The target was the cytochrome c oxidase copper chaperone from Saccharomyces cerevisiae.

Target sequence: TETDKKQEQENHAECEDKPKPCCVCKPEKEERDTCILFNGQDSEKCKEFIEKYKECMKGYGFEVPSAN

Starting binder: PSIKDLVNSSAFEDFFRENFRKAESLKEVLKNLKDFVRRNAKLMGISEKDIDEALFIMEDVFRLAERKLGDKRSERIFENILFLIRLNIAEQF

Folding the sequences together gives this model.
């Protein structure tokens, strides 16, 4: 179980852990999730938070799925 | 089969909805839902590591819901929590 992200994410292929989606961008994720919790997935109010989280995750090489 | 398959299933949604309506608290709902996921994920041959990660995600979503909404429960809140669980699982797995 090796890391399949860019080399910058791993010191070793088998190191303790690669950066996981749950471990990065936590403030942005909480803002997004809080907005969705109050307003629902389709709320216009949440678009900026969803995009902010997506941009943060892109910086770490993660692809954030579209809202289902 | 994967954790994504389990949480996206109608069986998960139906179990979650019934417990969300009947349980005395969100803590109880979470407990029952974790037991459901652990039991079914083991039957599906999903690794303990993946099971533990999924349970952590579910706890995190419920903790947020408790912190922001207390023990309020409605169909809308149910749908939003369900969506958040599915979204966070999809992002992790």
């Amino acid at each position: 179980t090796e890391t399949d992200k860019k080399q910058e994410q791993e010191n070793h292929a088998e190191c303790e852990d690669k950066p996981k989606p749950c471990c990065v961008c936590k403030p942005e994720k909480e803002e997004r999730d809080t907005c969705i919790l109050f307003n629902g997935q389709d709320s216009e109010k949440c678009k900026e938070f969803i995009e902010k989280y997506k941009e943060c995750m892109k910086g770490y090489g993660f692809e954030v799925p579209s809202a289902n | 089969p994967s954790i994504k398959d389990l949480v996206n299933s109608s069986a998960f949604e139906d179990f979650f909805r019934e417990n969300f309506r009947k349980a005395e608290s969100l803590k109880e709902v979470l407990k029952n839902l974790k037991d459901f996921v652990r039991r079914n994920a083991k039957l599906m041959g999903i690794s303990e590591k993946d099971i533990d990660e999924a349970l952590f995600i579910m706890e995190d979503v419920f903790r947020l819901a408790e912190r922001k909404l207390g023990d309020k429960r409605s169909e809308r809140i149910f749908e939003n929590i369900l969506f958040l669980i599915r979204l966070n699982i999809a992002e992790q797995f």

All the structures and outcomes described here were predicted by computer, and none was measured in an experiment.

The first trial made three mutations in the binder, Leu64→Ile, Glu91→Asp and Gln92→His, and predicted affinity stayed about the same. The shorter Asp91 kept the salt bridge to target Arg32 but no longer reached target Pro65. His92 traded a hydrogen bond to the backbone of target Cys22 for contact with neighboring Pro21, and Ile64 only grazed the target helix that leucine had rested against. The starting design remained the parent sequence, the one on which new mutations were made.

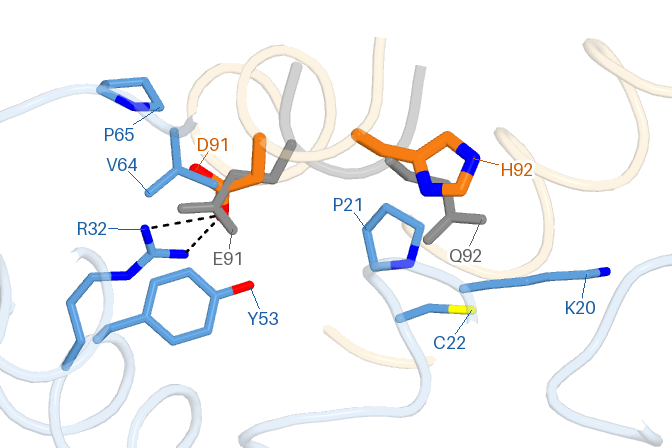
Glu91→Asp and Gln92→His near target Pro21, Cys22, Arg32 and Val64, with old side chains in gray, new ones in orange and target residues in blue. Here and below, any dashes link polar atoms that lie close in one sampled model; the text goes by what most predictions agree on, which may be fewer bonds.

Trial 2, Leu84→Thr, was neither favored nor disfavored by the calculation. Leucine had lain across target Asp33, Ile36 and Leu37, whereas the smaller threonine reached only Asp33. Binder Leu64 and Ile81 picked up contact with target Leu37, which may have offset the loss. The mutation was not kept.

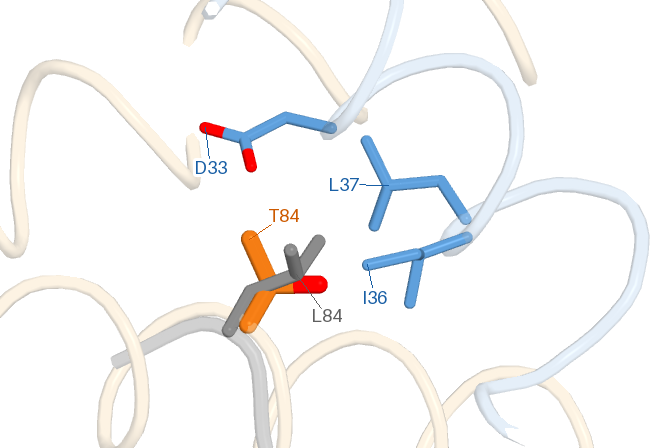
Leu84→Thr beside target Asp33, Ile36 and Leu37.

Asn88→Trp, in trial 3, made little difference to predicted affinity. Asparagine had hydrogen bonded to target Lys29 and Asp33. Tryptophan, whose ring can also donate a hydrogen bond, kept the link to Asp33 and leaned against both residues. The exchange appeared to be an even one, and the parent sequence stood.

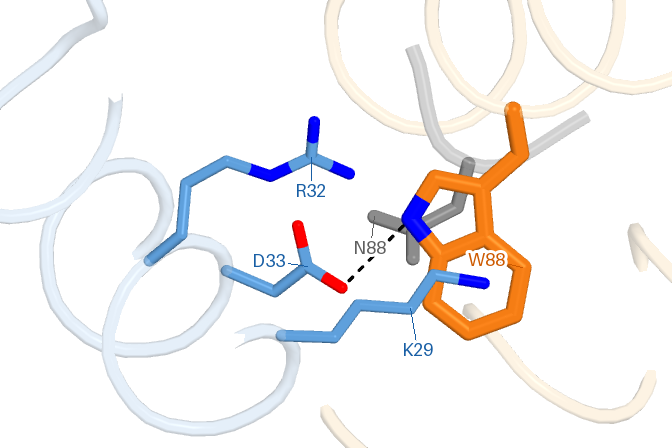
Asn88→Trp with target Lys29, Arg32 and Asp33.

Trial 4 introduced Phe83→Ala, and the design was expected to bind about as well as before. The phenyl ring had touched target Ile36, Gln41 and Ala67, of which alanine retained only Gln41. The binder also shifted, bringing its Lys34 and Arg38 into salt bridges with target Glu10. Either the ring contributed little or the new placement made up for it. Alanine was not adopted.

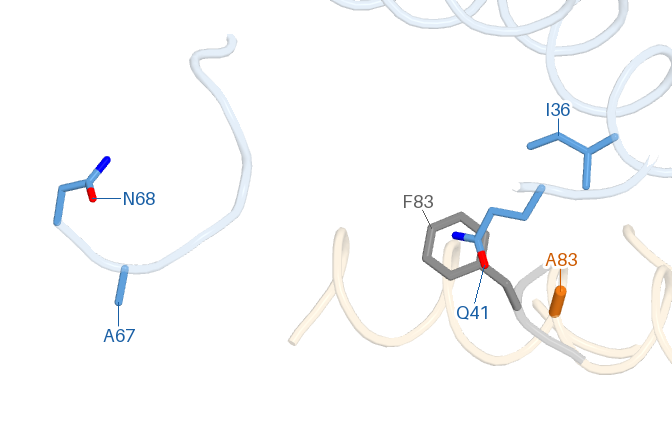
Phe83→Ala near target Ile36, Gln41 and Ala67.

In trial 5, Asn80→Arg was predicted to strengthen binding. Asparagine had hydrogen bonded to the backbone of target Ile36 and Leu37. Arginine bonded instead to the backbone of Leu37 and Phe38, and extended along Asn39 and Gly40, where the target helix gave way to a loop. The C-terminal end of a helix exposes carbonyl oxygens, so a long, positively charged hydrogen bond donor plausibly suited this spot. This design became the parent sequence.

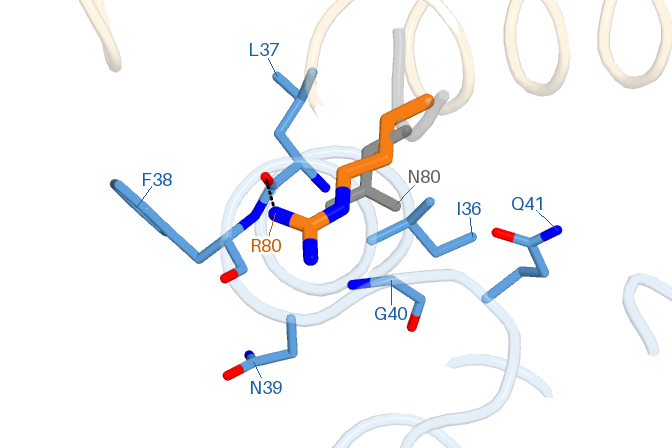
Asn80→Arg alongside the target stretch from Ile36 to Gln41.

Trial 6 combined Glu53→Gln, Phe83→Ser and Leu84→Met, and predicted affinity decreased sharply. Without its charge, binder residue 53 lost the salt bridge to target Lys20 and sat against target Ala13. Ser83 made only glancing contact with target Ile36 and Gln41, while Met84 covered the same residues as leucine had. The lost charge pair and thinner packing could both have mattered, but their effects could not be separated, and all three mutations were dropped.

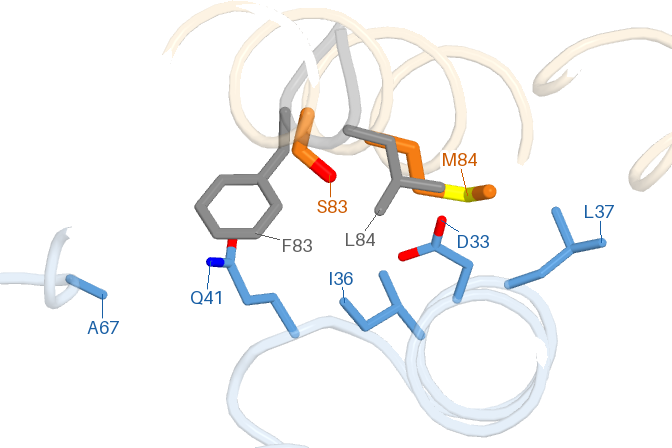
Leu84→Met and Phe83→Ser with target Asp33, Ile36, Leu37 and Gln41.

Next came Arg67→His, Phe83→Leu and Glu91→Phe in trial 7, a set the calculation disfavored. His67 lost the salt bridge to target Glu30, and Leu83 touched only target Gln41. Phe91 settled among target Tyr53, Met57, Val64 and Pro65, but gave up glutamate's salt bridge to Arg32 and hydrogen bond to Tyr53. The added nonpolar contact may not have repaid the lost charge pairs. The parent sequence was retained.

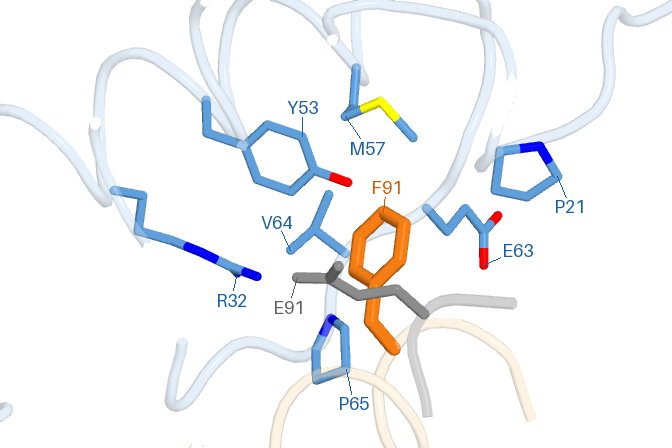
Glu91→Phe among target Arg32, Tyr53, Met57, Val64 and Pro65.

With Ile77→Thr, Glu79→Arg and Glu91→Asp in trial 8, predicted affinity was slightly higher. Binder positions 77 and 79 had no consistent contact with the target before or after. Asp91 held the salt bridge to target Arg32 but lost the hydrogen bond to Tyr53 and the contact with Pro65. Meanwhile, binder Ala90 met that proline, and binder Gln92 reached target Pro21. A shorter acid might have let this end of the binder sit closer, though the small gain could not be assigned to any one mutation. All three joined Arg80 in the parent sequence.

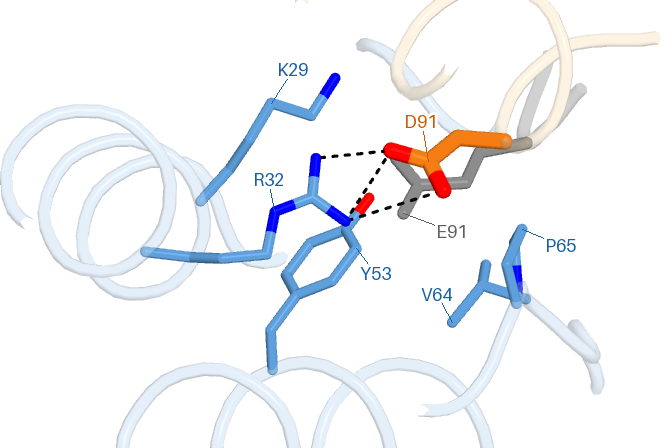
Glu91→Asp near target Arg32, Tyr53, Val64 and Pro65.

Trial 9, with Leu64→Thr, Phe83→His and Gln92→Phe, was expected to give a weaker binder. Leu64 had spanned target Glu30, Asp33 and Leu37, while threonine just brushed Leu37. His83 gained a hydrogen bond to target Gln41 but left Ile36. Phe92 lay against target Pro21, Cys22 and Lys29, yet its side chain could not replace glutamine's hydrogen bond to the Cys22 backbone. Any of these losses might have contributed, and the set was discarded.

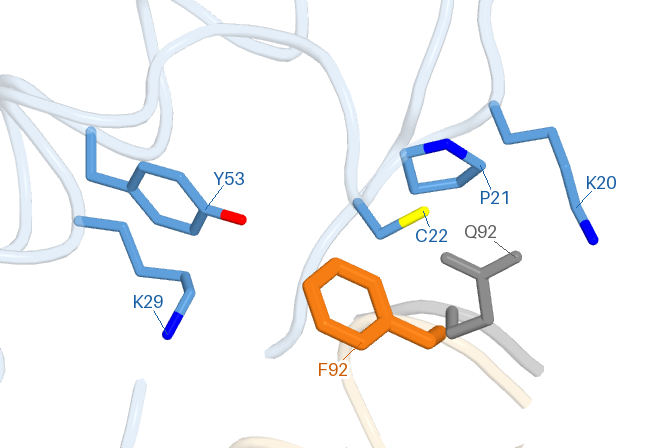
Gln92→Phe beside target Pro21, Cys22 and Lys29.

Trial 10 made the single mutation Gln92→Tyr, and predicted affinity decreased. Tyrosine still touched target Pro21 and Cys22, but the hydrogen bond to the Cys22 backbone was gone. This suggested that a slim, flexible amide fitted there better than a ring, although the same bond had been lost without net cost among the mutations of trial 1. Gln92 stayed.

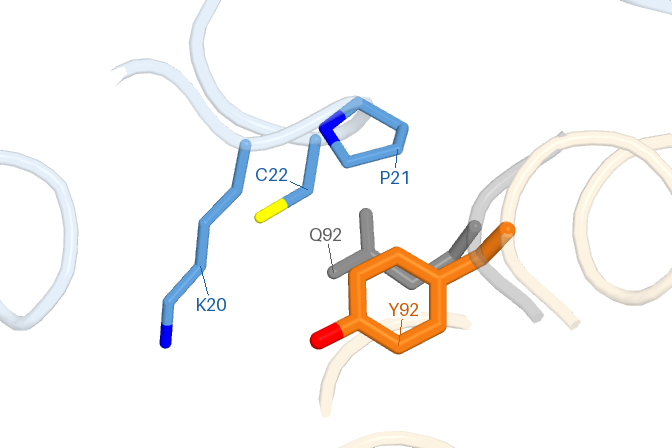
Gln92→Tyr with target Lys20, Pro21 and Cys22.

Arg67→Lys, Leu87→Ile and Gln92→His, tested together in trial 11, were predicted to weaken binding. Lys67 preserved the salt bridge to target Glu30, and Ile87 remained against target Arg32. His92 kept target Pro21 but lost Cys22 altogether. Given the tyrosine result, position 92 was a reasonable suspect, though the two conservative changes could not be ruled out. None was carried forward.

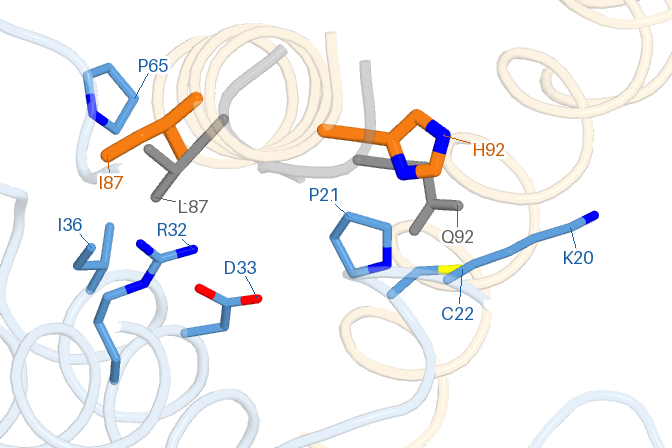
Gln92→His and Leu87→Ile near target Pro21, Cys22 and Arg32.

In trial 12, Arg63→Ser left predicted affinity essentially unchanged. Neither side chain engaged the target in a lasting way, which fitted the outcome. Elsewhere, the salt bridge between binder Glu53 and target Lys20 disappeared, hinting that it was dispensable. The parent sequence stayed as it was.

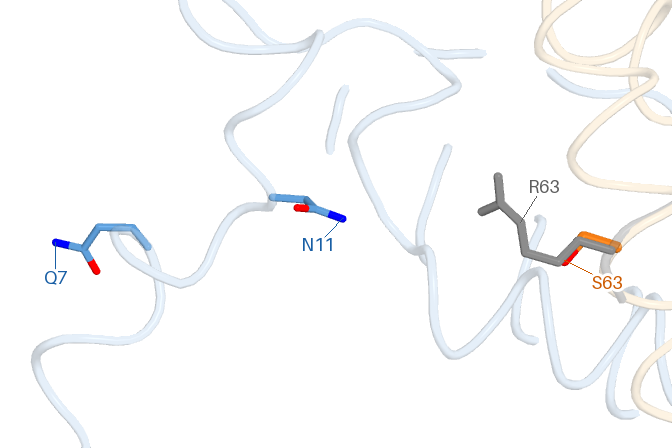
Arg63→Ser with target Gln7 and Asn11.

Trial 13 brought together Arg63→Ala, Phe83→Thr and Asp91→Glu, and predicted affinity was lower. Position 63 still lacked a steady partner, and Thr83 kept target Gln41 while letting go of Ile36. Glu91 regained its hydrogen bond to target Tyr53 and its contact with Pro65, as binder Ala90 lost touch with that proline. These exchanges did not clearly explain the decline, and the mutations were set aside.

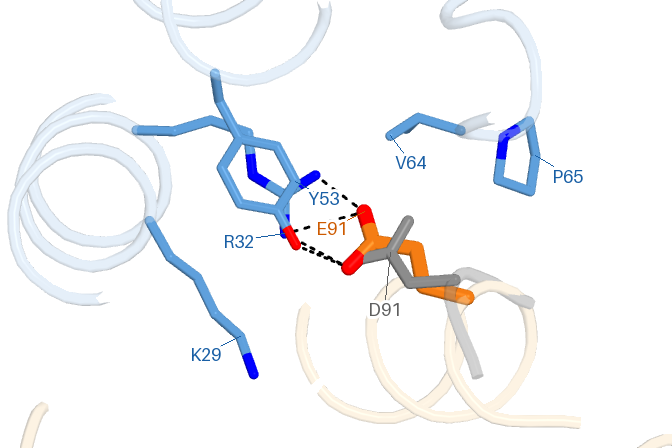
Asp91→Glu among target Arg32, Tyr53, Val64 and Pro65.

Leu64→Arg, Leu87→Trp and Asn88→Trp made up trial 14, which the calculation strongly disfavored. Arg64 formed salt bridges with target Glu30 and Asp33. Trp87 spread beyond target Arg32 to Ile36, Ile50, Tyr53, Val64 and Ala67, and Trp88 kept the hydrogen bond to target Asp33. Such extensive contact did not account for the result. Trp88 had been tolerated alone in trial 3, so perhaps three large side chains together crowded the interface, where binder Lys68 also parted from target Leu37. The set was rejected.

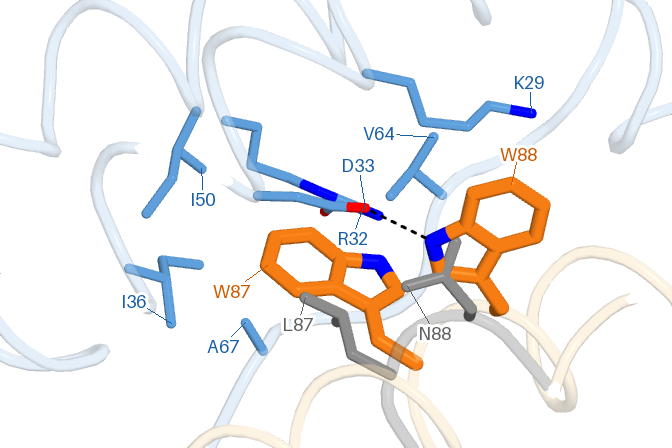
Leu87→Trp and Asn88→Trp with target Lys29, Arg32, Asp33, Ile36 and Val64.

Trial 15 tested Phe15→Tyr, Arg63→Ser and Phe83→Thr, and predicted affinity increased. Binder positions 15 and 63 made no regular contact with the target in either form, while Thr83 again kept target Gln41 and lost Ile36. No new contact explained the gain. Ser63 had been neutral alone and Thr83 had appeared in a disfavored set, so an effect of Tyr15 within the binder, or of the combination, was possible but unproven. All three entered the parent sequence.

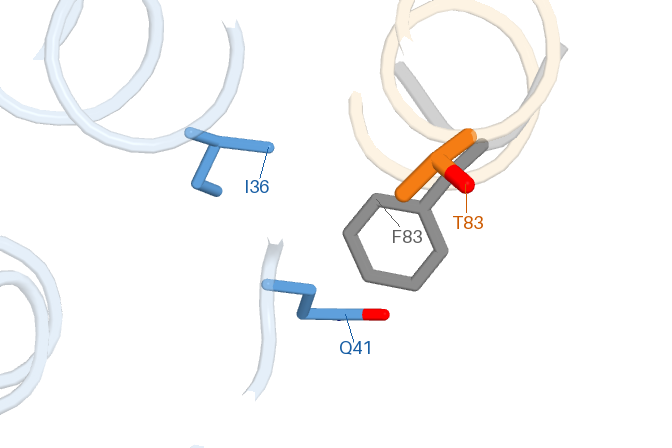
Phe83→Thr beside target Ile36 and Gln41.

After Phe56→Gln, Arg67→Asn and Leu84→Tyr in trial 16, the design was expected to be a much weaker binder. It could not be placed reliably on the target, so its new contacts were unknown. In the parent sequence, Arg67 had paired with target Glu30, Leu84 had covered target Asp33, Ile36 and Leu37, and Phe56 had no stable target partner. Removing a charge while enlarging a central side chain may have spoiled the fit. Nothing was kept.

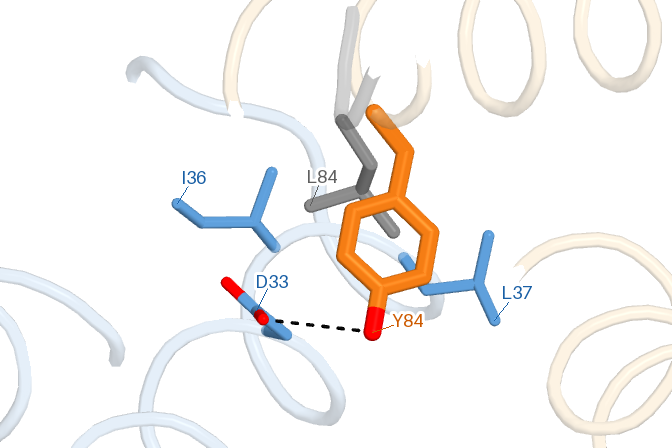
Leu84→Tyr with target Asp33, Ile36 and Leu37.

Trial 17, Asp35→Ala, had no appreciable effect on predicted affinity. This binder position lay away from the target with either side chain. Binder Leu64 recovered its contact with target Leu37, apparently to little benefit, and the mutation was left out.

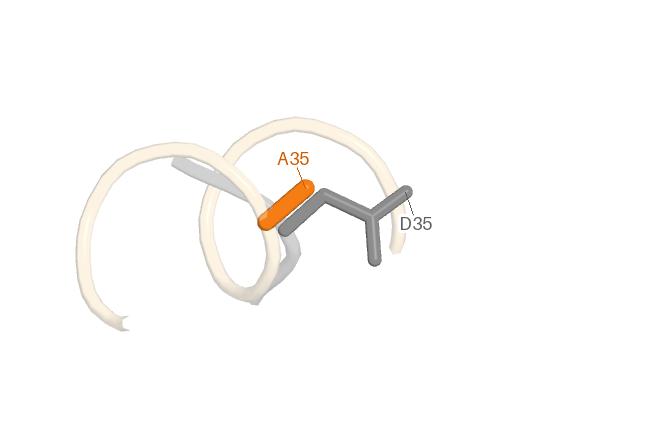
Asp35→Ala, with no target residue near enough to be shown.

For Phe56→Thr, Leu64→Pro and Arg80→His in trial 18, predicted affinity held roughly level. His80 hydrogen bonded to the backbone of target Leu37 and Gly40, possibly doing much of arginine's job at the helix end. Thr56 lightly touched target Glu14. Pro64 gave up leucine's contacts with target Glu30 and Asp33, and the salt bridges from binder Glu53 and Arg67 were lost. Proline also tends to disrupt helices, so the tolerance was hard to explain, though new hydrogen bonds from binder Lys68 and Arg76 may have compensated. The parent sequence did not change.

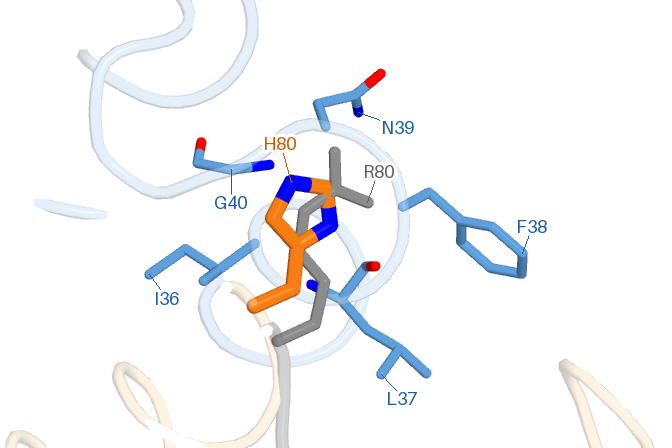
Arg80→His alongside target Leu37, Phe38, Asn39 and Gly40.

Ser74→Asp, in trial 19, was predicted neither to strengthen nor to weaken binding. The residue sat in a binder loop and made no persistent target contact as serine or aspartate, so the added charge presumably had little to act on. It was not retained.

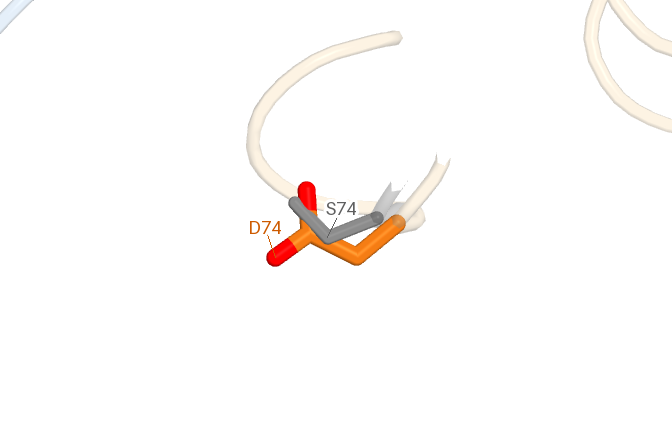
Ser74→Asp, with no target residue close enough to draw.

The best design overall came from trial 15, and its predicted affinity was far higher than that of the starting binder, with a confidently modelled interface. It carried Asn80→Arg from trial 5, then Ile77→Thr, Glu79→Arg and Glu91→Asp from trial 8, and Phe15→Tyr, Arg63→Ser and Phe83→Thr from trial 15.

Final binder: PSIKDLVNSSAFEDYFRENFRKAESLKEVLKNLKDFVRRNAKLMGISEKDIDEALFIMEDVFSLAERKLGDKRSERTFRRILTLIRLNIADQF

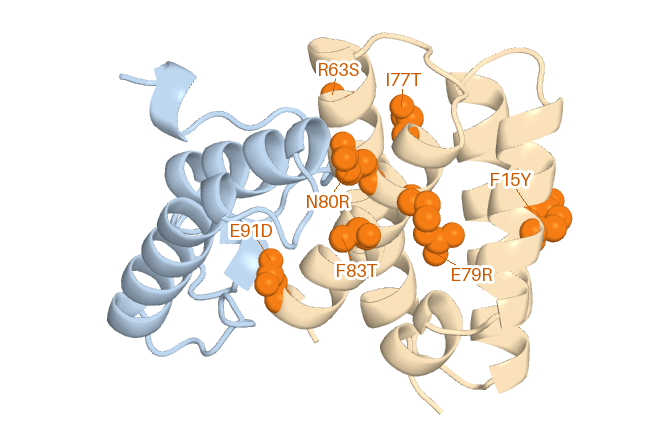
The whole final complex, with the target in pale blue, the binder in pale orange and the side chains that differ from the start as orange spheres.

Taken together, the predictions favored a binder that laid two helices against the target helix running from Lys29 to Asn39. Binder Ala65, Lys68, Leu69 and Leu84 covered the nonpolar patch of target Ile36, Leu37 and Phe38, with polar anchors around it. The clearest preference was at binder position 80, for a side chain able to reach the backbone at the end of that helix and donate hydrogen bonds. Arginine there was the only mutation favored on its own, and histidine was tolerated in combination.

The calculation also favored keeping an acid at binder position 91 opposite target Arg32, with aspartate perhaps slightly ahead, and glutamine at 92 to meet the backbone of target Cys22. The best design had a hydrogen bond donor at 88 for target Asp33 and a positive charge at 67 for target Glu30, although that salt bridge was not always needed. Position 83 did not require an aromatic ring.

The changes to avoid, by these predictions, were a large ring at binder position 92 and, on the less certain evidence of combined mutations, removing the charges at 53, 67 or 91, placing tyrosine at 84, or adding bulk at 64, 87 and 88 all at once. Touching more of the target did not reliably raise predicted affinity, and the favored designs paired moderately sized nonpolar side chains with well-placed polar ones.